# Reading a nanobody interface, side chain by side chain

The target was a Verruc_Plancto-restricted protein from Verrucomicrobiota: MQKIGFAEALESIVASDTRYQREAYIFLRDALDYTTKQQKKAKGTTVRHVSGPELLDGVRHYALKEFGPMVLTVFDNWGIRSTEDIGHMVFNLINAGIFGKTDEDSIEDFKNIYDFREAFVKPFAPEKKVEAPKHLPAPKTV

The starting binder was a 123-residue nanobody (VHH): EVQLVESGGGVVQPGGSLRLSCAASGFPVNSRNMYWYRQAAGIERELIASILTSGTTLYVDSVKGRFTISRDNSENTMYLQMNSLRAEDTGLYYCTALPEDPEEILEDGGLYWGQGTLVTVSS

A model of the two together, with the target as the first chain:
């Protein structure tokens, strides 16, 4: 159970760590909730703890769901440039009493887990280039 | 099932305006993130404008301030209002929609696409 409210915790966090926007922490809370719900569907029972890699996979799926091809633009605006940044935000929330922690939780669980361009750009990359049209050619769907 | 039909393209002089329409079927237009892409001669398709389910709009710098993305839920249609058009805005404009399931994005190659509507900006 959290000792202080989420809004109060965010005020303290943002004041002491200016790397990440308030909206980024709201997103991360929602991504954890999404991850928990997805694991409950898959396992048929309530998940009590989500590991760093499990959360990062959930973040990938939730970000694609929420922002599609704009994920990197949104994340850059929020200060999130790597999976390690997500780890810093997680530990800020843990230290504020918002997220639960186990003895196995480590920032190392968040370092270089996936590349953001591979995760968020590549799924939307065109399959092939199209020649410059002099007239109205039919476009191809990727 | 999901279908997107663009219209409103045509020939316009520099500085002019055009409004593109994207009629959606198979889903409510406000239930998915939707995007406008354009493809100029010799260039890959580029994302230019986004409208999220929240109503948030996002634009690339080259069109910001000149283009406005919107939607009308009663007509189930997304729009792109294009003002202060330039020769470099010439191209084929596509309406797209995001699949609801992230696994569909990862497995099936991203977006649903319309067939495109041609915009020509010439003097």
């Amino acid at each position: 159970m959290q000792k202080i409210g989420f809004a109060e915790a965010l005020e303290s966090i943002v004041a002491s760590d200016t790397r990440y926007q308030r909206e980024a922490y709201i997103f991360l809370r929602d991504a954890l909730d999404y991850t928990t719900k997805q694991q409950k569907k898959a396992k048929g029972t309530t998940v009590r703890h989500v590991s760093g890699p499990e959360l990062l996979d959930g973040v990938r799926h939730y970000a694609l769901k929420e922002f599609g091809p704009m994920v990197l633009t949104v994340f850059d605006n929020w200060g999130i440039r790597s999976t390690e940044d997500i780890g810093h935000m997680v530990f800020n929330l843990i230290n504020a009493g918002i997220f639960g922690k186990t003895d196995e939780d480590s920032i190392e669980d968040f370092k270089n887990i996936y590349d953001f361009r591979e995760a968020f750009v590549k799924p939307f990359a065109p399959e092939k280039k199209v020649e410059a049209p002099k007239h109205l050619p039919a476009p191809k769907t990727v | 099932e999901v279908q997107l039909v663009e219209s409103g393209g045509g020939v316009v002089q520099p500085g002019g305006s055009l409004r593109l329409s994207c009629a959606a079927s198979g889903f409510p237009v406000n239930s998915r993130n939707m995007y406008w892409y354009r493809q100029a001669a010799g260039i890959e398709r580029e994302l230019i404008a986004s409208i999220l389910t929240s109503g948030t709009t996002l634009y690339v710098d080259s069109v910001k301030g000149r283009f406005t993305i919107s939607r009308d839920n009663s007509e189930n249609t997304m729009y792109l209002q294009m003002n202060s058009l330039r020769a470099e805005d010439t191209g084929l404009y596509y309406c797209t929609a995001l699949p609801e399931d992230p696994e569909e994005i990862l497995e099936d190659g991203g977006l649903y696409w319309g067939q495109g509507t041609l915009v020509t900006v010439s003097s």

The site on the target ran from a helical stretch (R60, H61, L64, K65, E66 and F67) through a short loop (G68 and P69) to M70, and included P123 and F124 from another helix. The nanobody's CDR3 loop covered the region around target H61, L64 and F124, while CDR1, CDR2 and framework residue L47 met target E66 through M70.

Structures and outcomes alike were computed rather than measured, with each effect drawn from a comparison of predicted interfaces. Every variant was built on the best design so far and judged against it. Numbering is sequential along each chain and follows no antibody scheme.

## CDR3 and the helical face

Predicted affinity after P102->Q stood below that of the starting design. The CDR3 proline had rested against target H61 and K65, and the glutamine variant could not be placed reliably. A histidine ring and the carbon stem of a lysine both offer nonpolar surface, which a flexible, polar side chain may suit poorly.

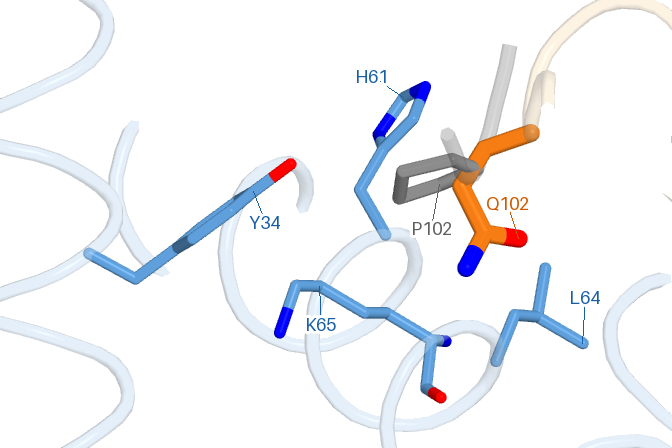
P102->Q beside target H61, L64 and K65, with the old side chain in gray, the new one in orange and target residues in blue. Each close-up shows one of several predicted models, with close polar atoms joined by dashes; the description keeps to bonds found in a majority of the models.

With L98->H/L106->Q/G110->R swapped in, the nanobody ended up a weaker predicted binder. Its L98 had lain against target G68 and F124, its L106 against target R60, H61, L64 and P123, and its G110 had grazed target P123 and F124. No dependable pose emerged. Making both leucines polar plausibly cost hydrophobic packing, though the three effects could not be separated.

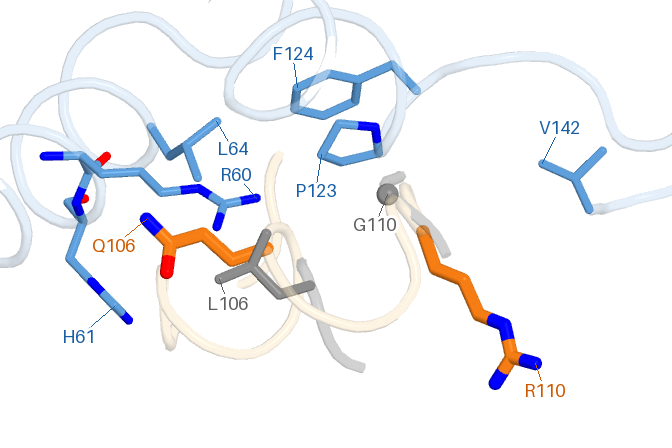
L106->Q and G110->R, laid onto the earlier design's pose, with target R60, H61, L64, P123 and F124.

L106->Q alone was predicted to make a much worse binder. The new pose was uncertain, but the likely problem was putting an amide where leucine had nestled among target R60, H61, L64 and P123. The contacts did not explain why this substitution did more harm alone than in company.

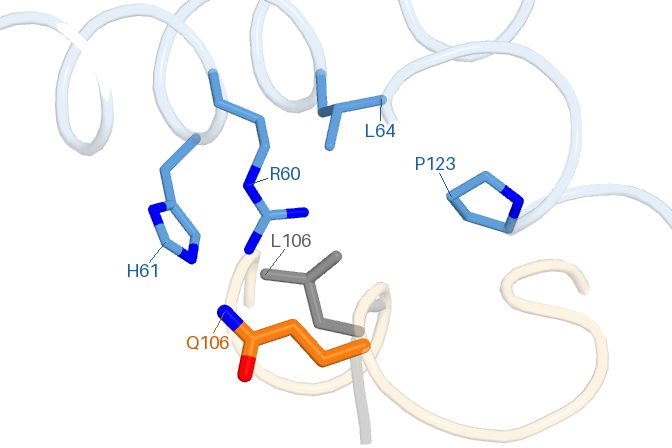
L106->Q among target R60, H61, L64 and P123.

L111->H, also in CDR3, strongly disfavored binding in the prediction. The leucine had leaned on the ring of target F124, and the histidine variant had no trustworthy placement. Histidine is aromatic but much more polar than leucine, which suggests that this spot needed a greasy side chain.

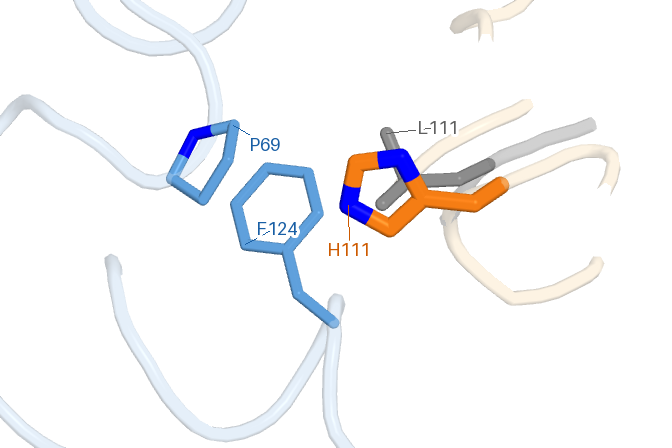
L111->H next to target P69 and F124.

Computed affinity after L52->Q/E100->D/G110->R fell below that of the starting design. Binder L52, in CDR2, had packed against target F67, while binder E100 only brushed target K65 and binder G110 skimmed target P123 and F124. Losing the leucine's nonpolar contact is a reasonable suspect, but without a reliable pose or separate tests, no single substitution could be blamed.

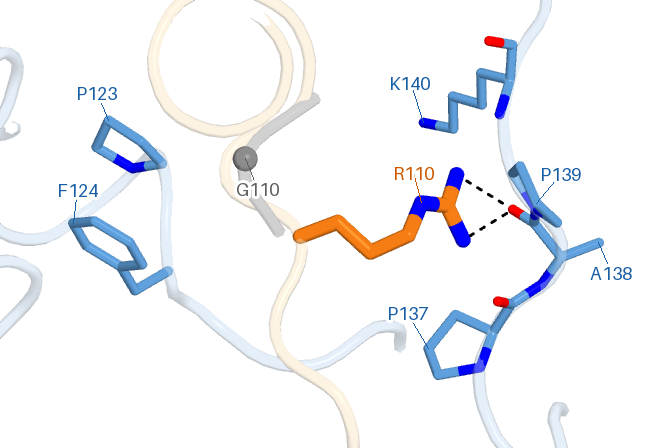
G110->R with target P123, F124 and P137 through K140.

Swapping in L106->Y left a weaker predicted binder, again with an unsettled pose. The penalty was smaller than for glutamine alone. Tyrosine may have preserved some nonpolar contact with target L64 and P123 while fitting the space less well than leucine.

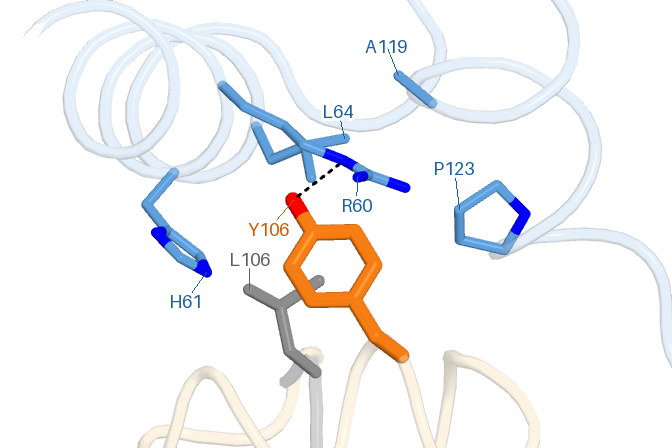
L106->Y among target R60, H61, L64 and P123.

The prediction for P102->V was a better binder, and this variant became the best design so far. Valine met the same target residues as proline, H61 and K65, while the pose shifted and binder E103 lost its hydrogen bond to target H61. Set beside the glutamine result, this suggests that position 102 preferred nonpolar packing and that the hydrogen bond was dispensable.

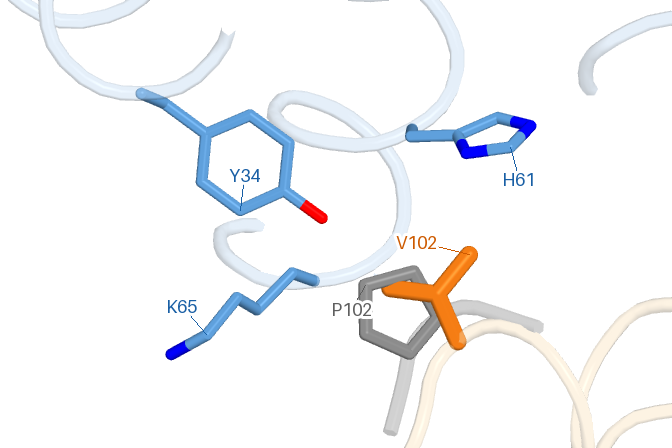
P102->V with target Y34, H61 and K65.

## Across the CDR loops

L52->F/V102->I/D108->N favored modelled binding, and all three substitutions were carried forward. Binder F52 kept the contact with target F67 and added M70, while binder I102 reached target L64 as well as H61 and K65. Binder N108 just brushed target P133, where the aspartate had made no steady contact. The pose moved, and the backbone of binder E100 gained a hydrogen bond to target K65. The larger hydrophobic side chains plausibly filled the interface better, but the credit belonged to the set.

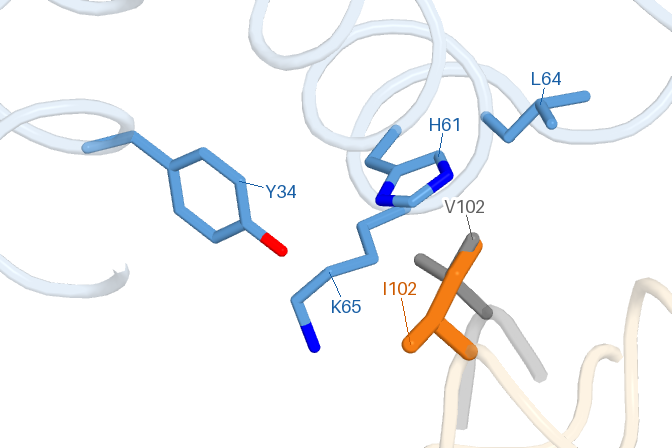
V102->I beside target H61, L64 and K65.

Predicted affinity after N33->M/G109->W/G110->Y stood far below that of the best design so far. In CDR1, methionine traded the asparagine's hydrogen bond to the target E66 backbone for packing against target E66 and F67. Binder W109 pressed on target L64, P123 and F124, where glycine had made only glancing contacts, and binder Y110 scarcely reached target F124.

As the pose shifted, binder W113 met target P126, but binder I102 lost target H61 and L64, and the backbone hydrogen bond from binder E100 disappeared. The added bulk may have pried CDR3 out of a better arrangement.

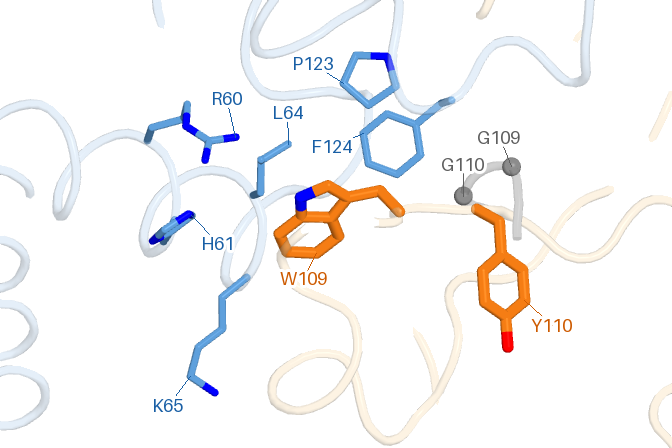
G109->W and G110->Y with target L64, K65, P123 and F124.

With G109->M swapped in alone, the nanobody was expected to bind more weakly. The glycine had lightly touched target P123, F124 and P133, whereas methionine found no steady partner in the altered pose. Glycine allows backbone shapes that other residues resist, and the loop may have relied on that freedom.

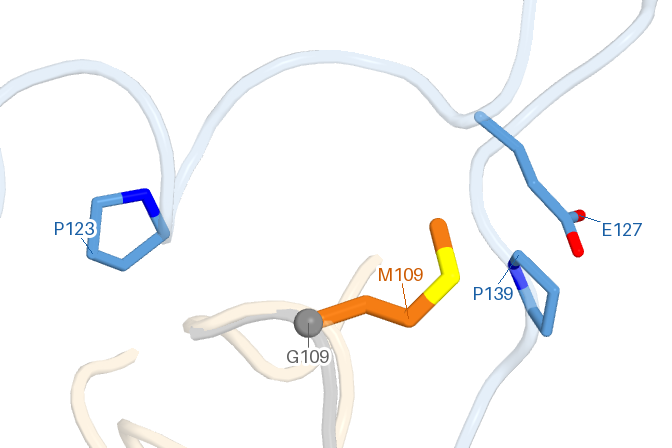
G109->M with target P123, E127 and P139.

I105->L came out as a worse binder in the prediction. Both side chains lay against target F124, and the shifted pose even brought binder Q39 onto target P133. These contacts did not explain the decline, although isoleucine branches closer to the backbone and may simply have fitted better.

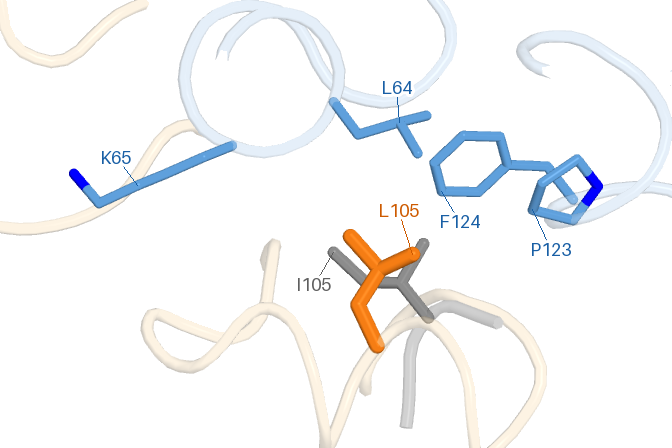
I105->L among target L64, K65, P123 and F124.

## The edges of the contact patch

T53->R, in CDR2, was predicted to favor binding and joined the best design so far. Threonine had made no lasting contact with the target. With a shift in pose, arginine formed a salt bridge to target E66, probably because its long side chain could carry a positive charge to a carboxylate beyond threonine's reach.

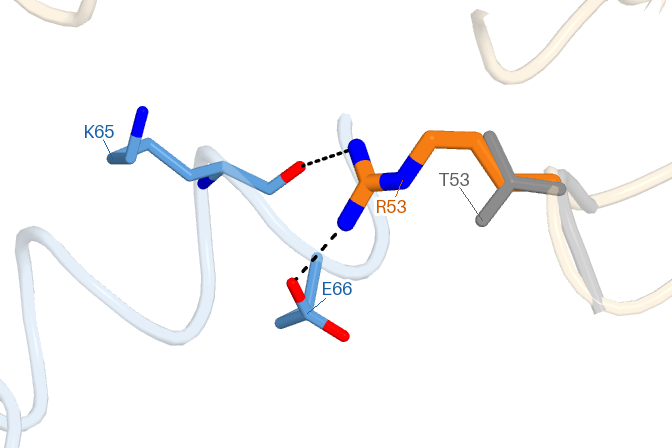
T53->R with target K65 and E66.

Modelled affinity after G110->W was lower than that of the best design so far. Glycine had skimmed target P123 and F124; tryptophan instead lay against target K129, and binder L106 picked up target H61. However, binder I102 lost target H61, and target K65 lost both its packing with binder I105 and its hydrogen bond to the binder E100 backbone. The new contacts apparently did not repay those losses.

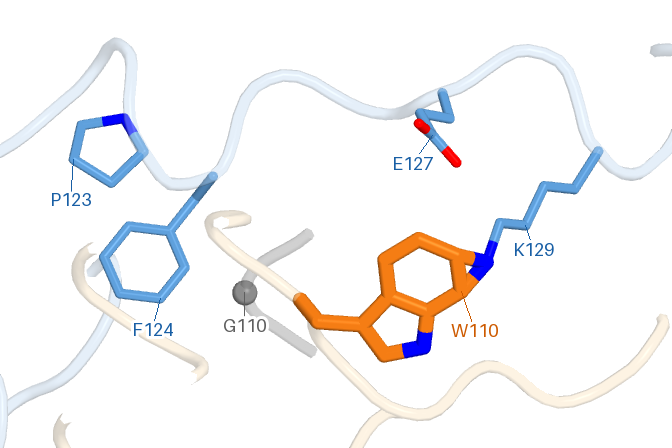
G110->W near target P123, F124, E127 and K129.

Swapping in N108->D left predicted binding about where it was, so asparagine stayed. Neither side chain held a steady target contact in this comparison. The pose shifted, bringing binder V11 onto target P139 and binder L92 onto target P137, with a backbone hydrogen bond between binder G42 and target P133. These framework contacts brought no clear benefit.

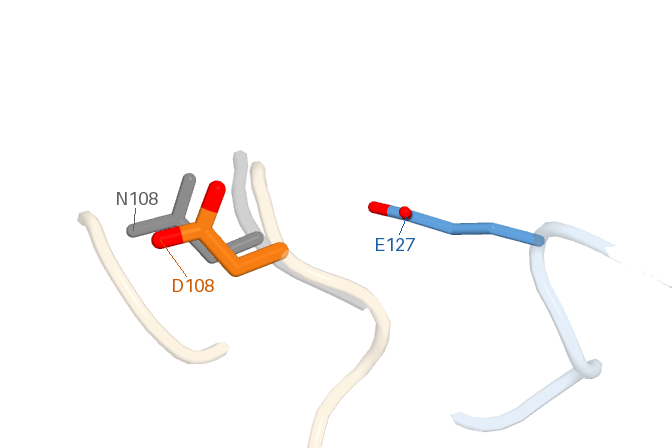
N108->D with target E127.

## CDR1 and its neighbors

Y35->H/R53->K/L58->F was computed to be a worse binder. Binder Y35 had hydrogen-bonded to the backbone of target F67 and rested on target P69 and M70; histidine kept only P69. Binder K53, though still positive, lost the salt bridge to target E66.

The shifted pose did add packing: binder F58 extended beyond target M70 to V74 and N77, and binder Y37, S50 and F52 gained target P69, M70 and V74, respectively. The shorter histidine and lysine may have given up polar interactions worth more than that packing, but neither was tested alone.

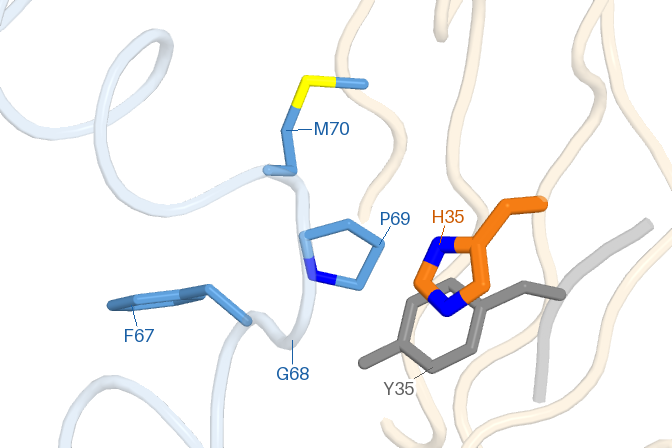
Y35->H beside target F67, G68, P69 and M70.

N33->P, in CDR1, favored predicted binding and was kept. Proline gave up the asparagine's hydrogen bond to the target E66 backbone and only grazed target K65 and E66, while the pose adjusted so that binder F52 reached target V74. The benefit may have been indirect, with the rigid proline holding CDR1 in a shape that let neighboring residues seat better.

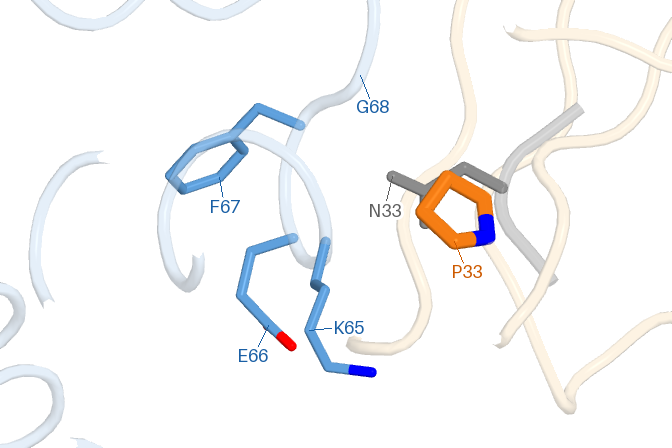
N33->P beside target K65, E66, F67 and G68.

Expected affinity after N30->S/P33->A/L106->P stood below that of the best design so far. Binder position 30 had no steady contact either way, and binder A33 brushed only target E66. Binder P106 scarcely reached target P123, which leucine had packed against.

Elsewhere, target K65 lost its packing with binder L98 and its hydrogen bond to the binder E100 backbone, and it ended up near the like charge of binder R53. Binder I102 also lost target H61. Proline at 106 may have distorted CDR3, though removing the proline at 33 could have contributed too.

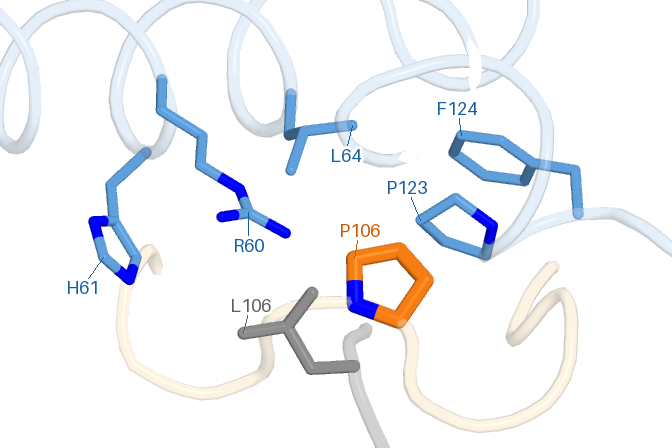
L106->P among target R60, H61, L64, P123 and F124.

## The whole interface

The best design overall carried N33->P/L52->F/T53->R/P102->I/D108->N and was predicted to bind far better than the start, with a confidently modelled interface.

Its sequence was: EVQLVESGGGVVQPGGSLRLSCAASGFPVNSRPMYWYRQAAGIERELIASIFRSGTTLYVDSVKGRFTISRDNSENTMYLQMNSLRAEDTGLYYCTALPEDIEEILENGGLYWGQGTLVTVSS

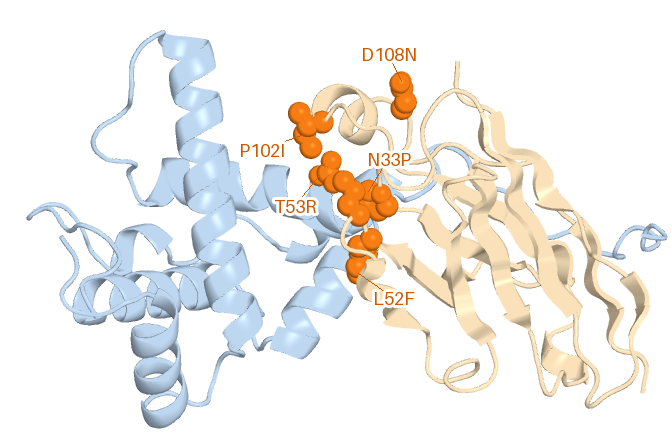
The whole final complex, with the target in pale blue, the binder in pale orange and side chains that differ from the start as orange spheres.

For this target, the predictions favored a hydrophobic CDR3 face against target H61, L64, K65, P123 and F124. On the binder, that meant a branched nonpolar residue at 102, isoleucine at 105 and leucines at 106 and 111, alongside L98. Shape seemed to matter as well as greasiness, since even leucine fell short of isoleucine at 105.

Around target E66 through V74, the favored binder combined proline at 33, aromatic packing from Y35 and F52, nonpolar support from L47 and L58, and an arginine at 53 to pair with the target's glutamate. Binder position 108 accepted asparagine or aspartate about equally. The framework also met the target loop from P133 to P139, though no variant showed that this helped.

The predictions argued against polar side chains at binder positions 102, 106 and 111, and against bulk in place of the glycines at 109 and 110. Extra contacts were no guarantee of progress: every variant seen to lose both the hydrogen bond from the binder E100 backbone to target K65 and the packing of binder I102 on target H61 was predicted to bind worse, whatever it gained elsewhere.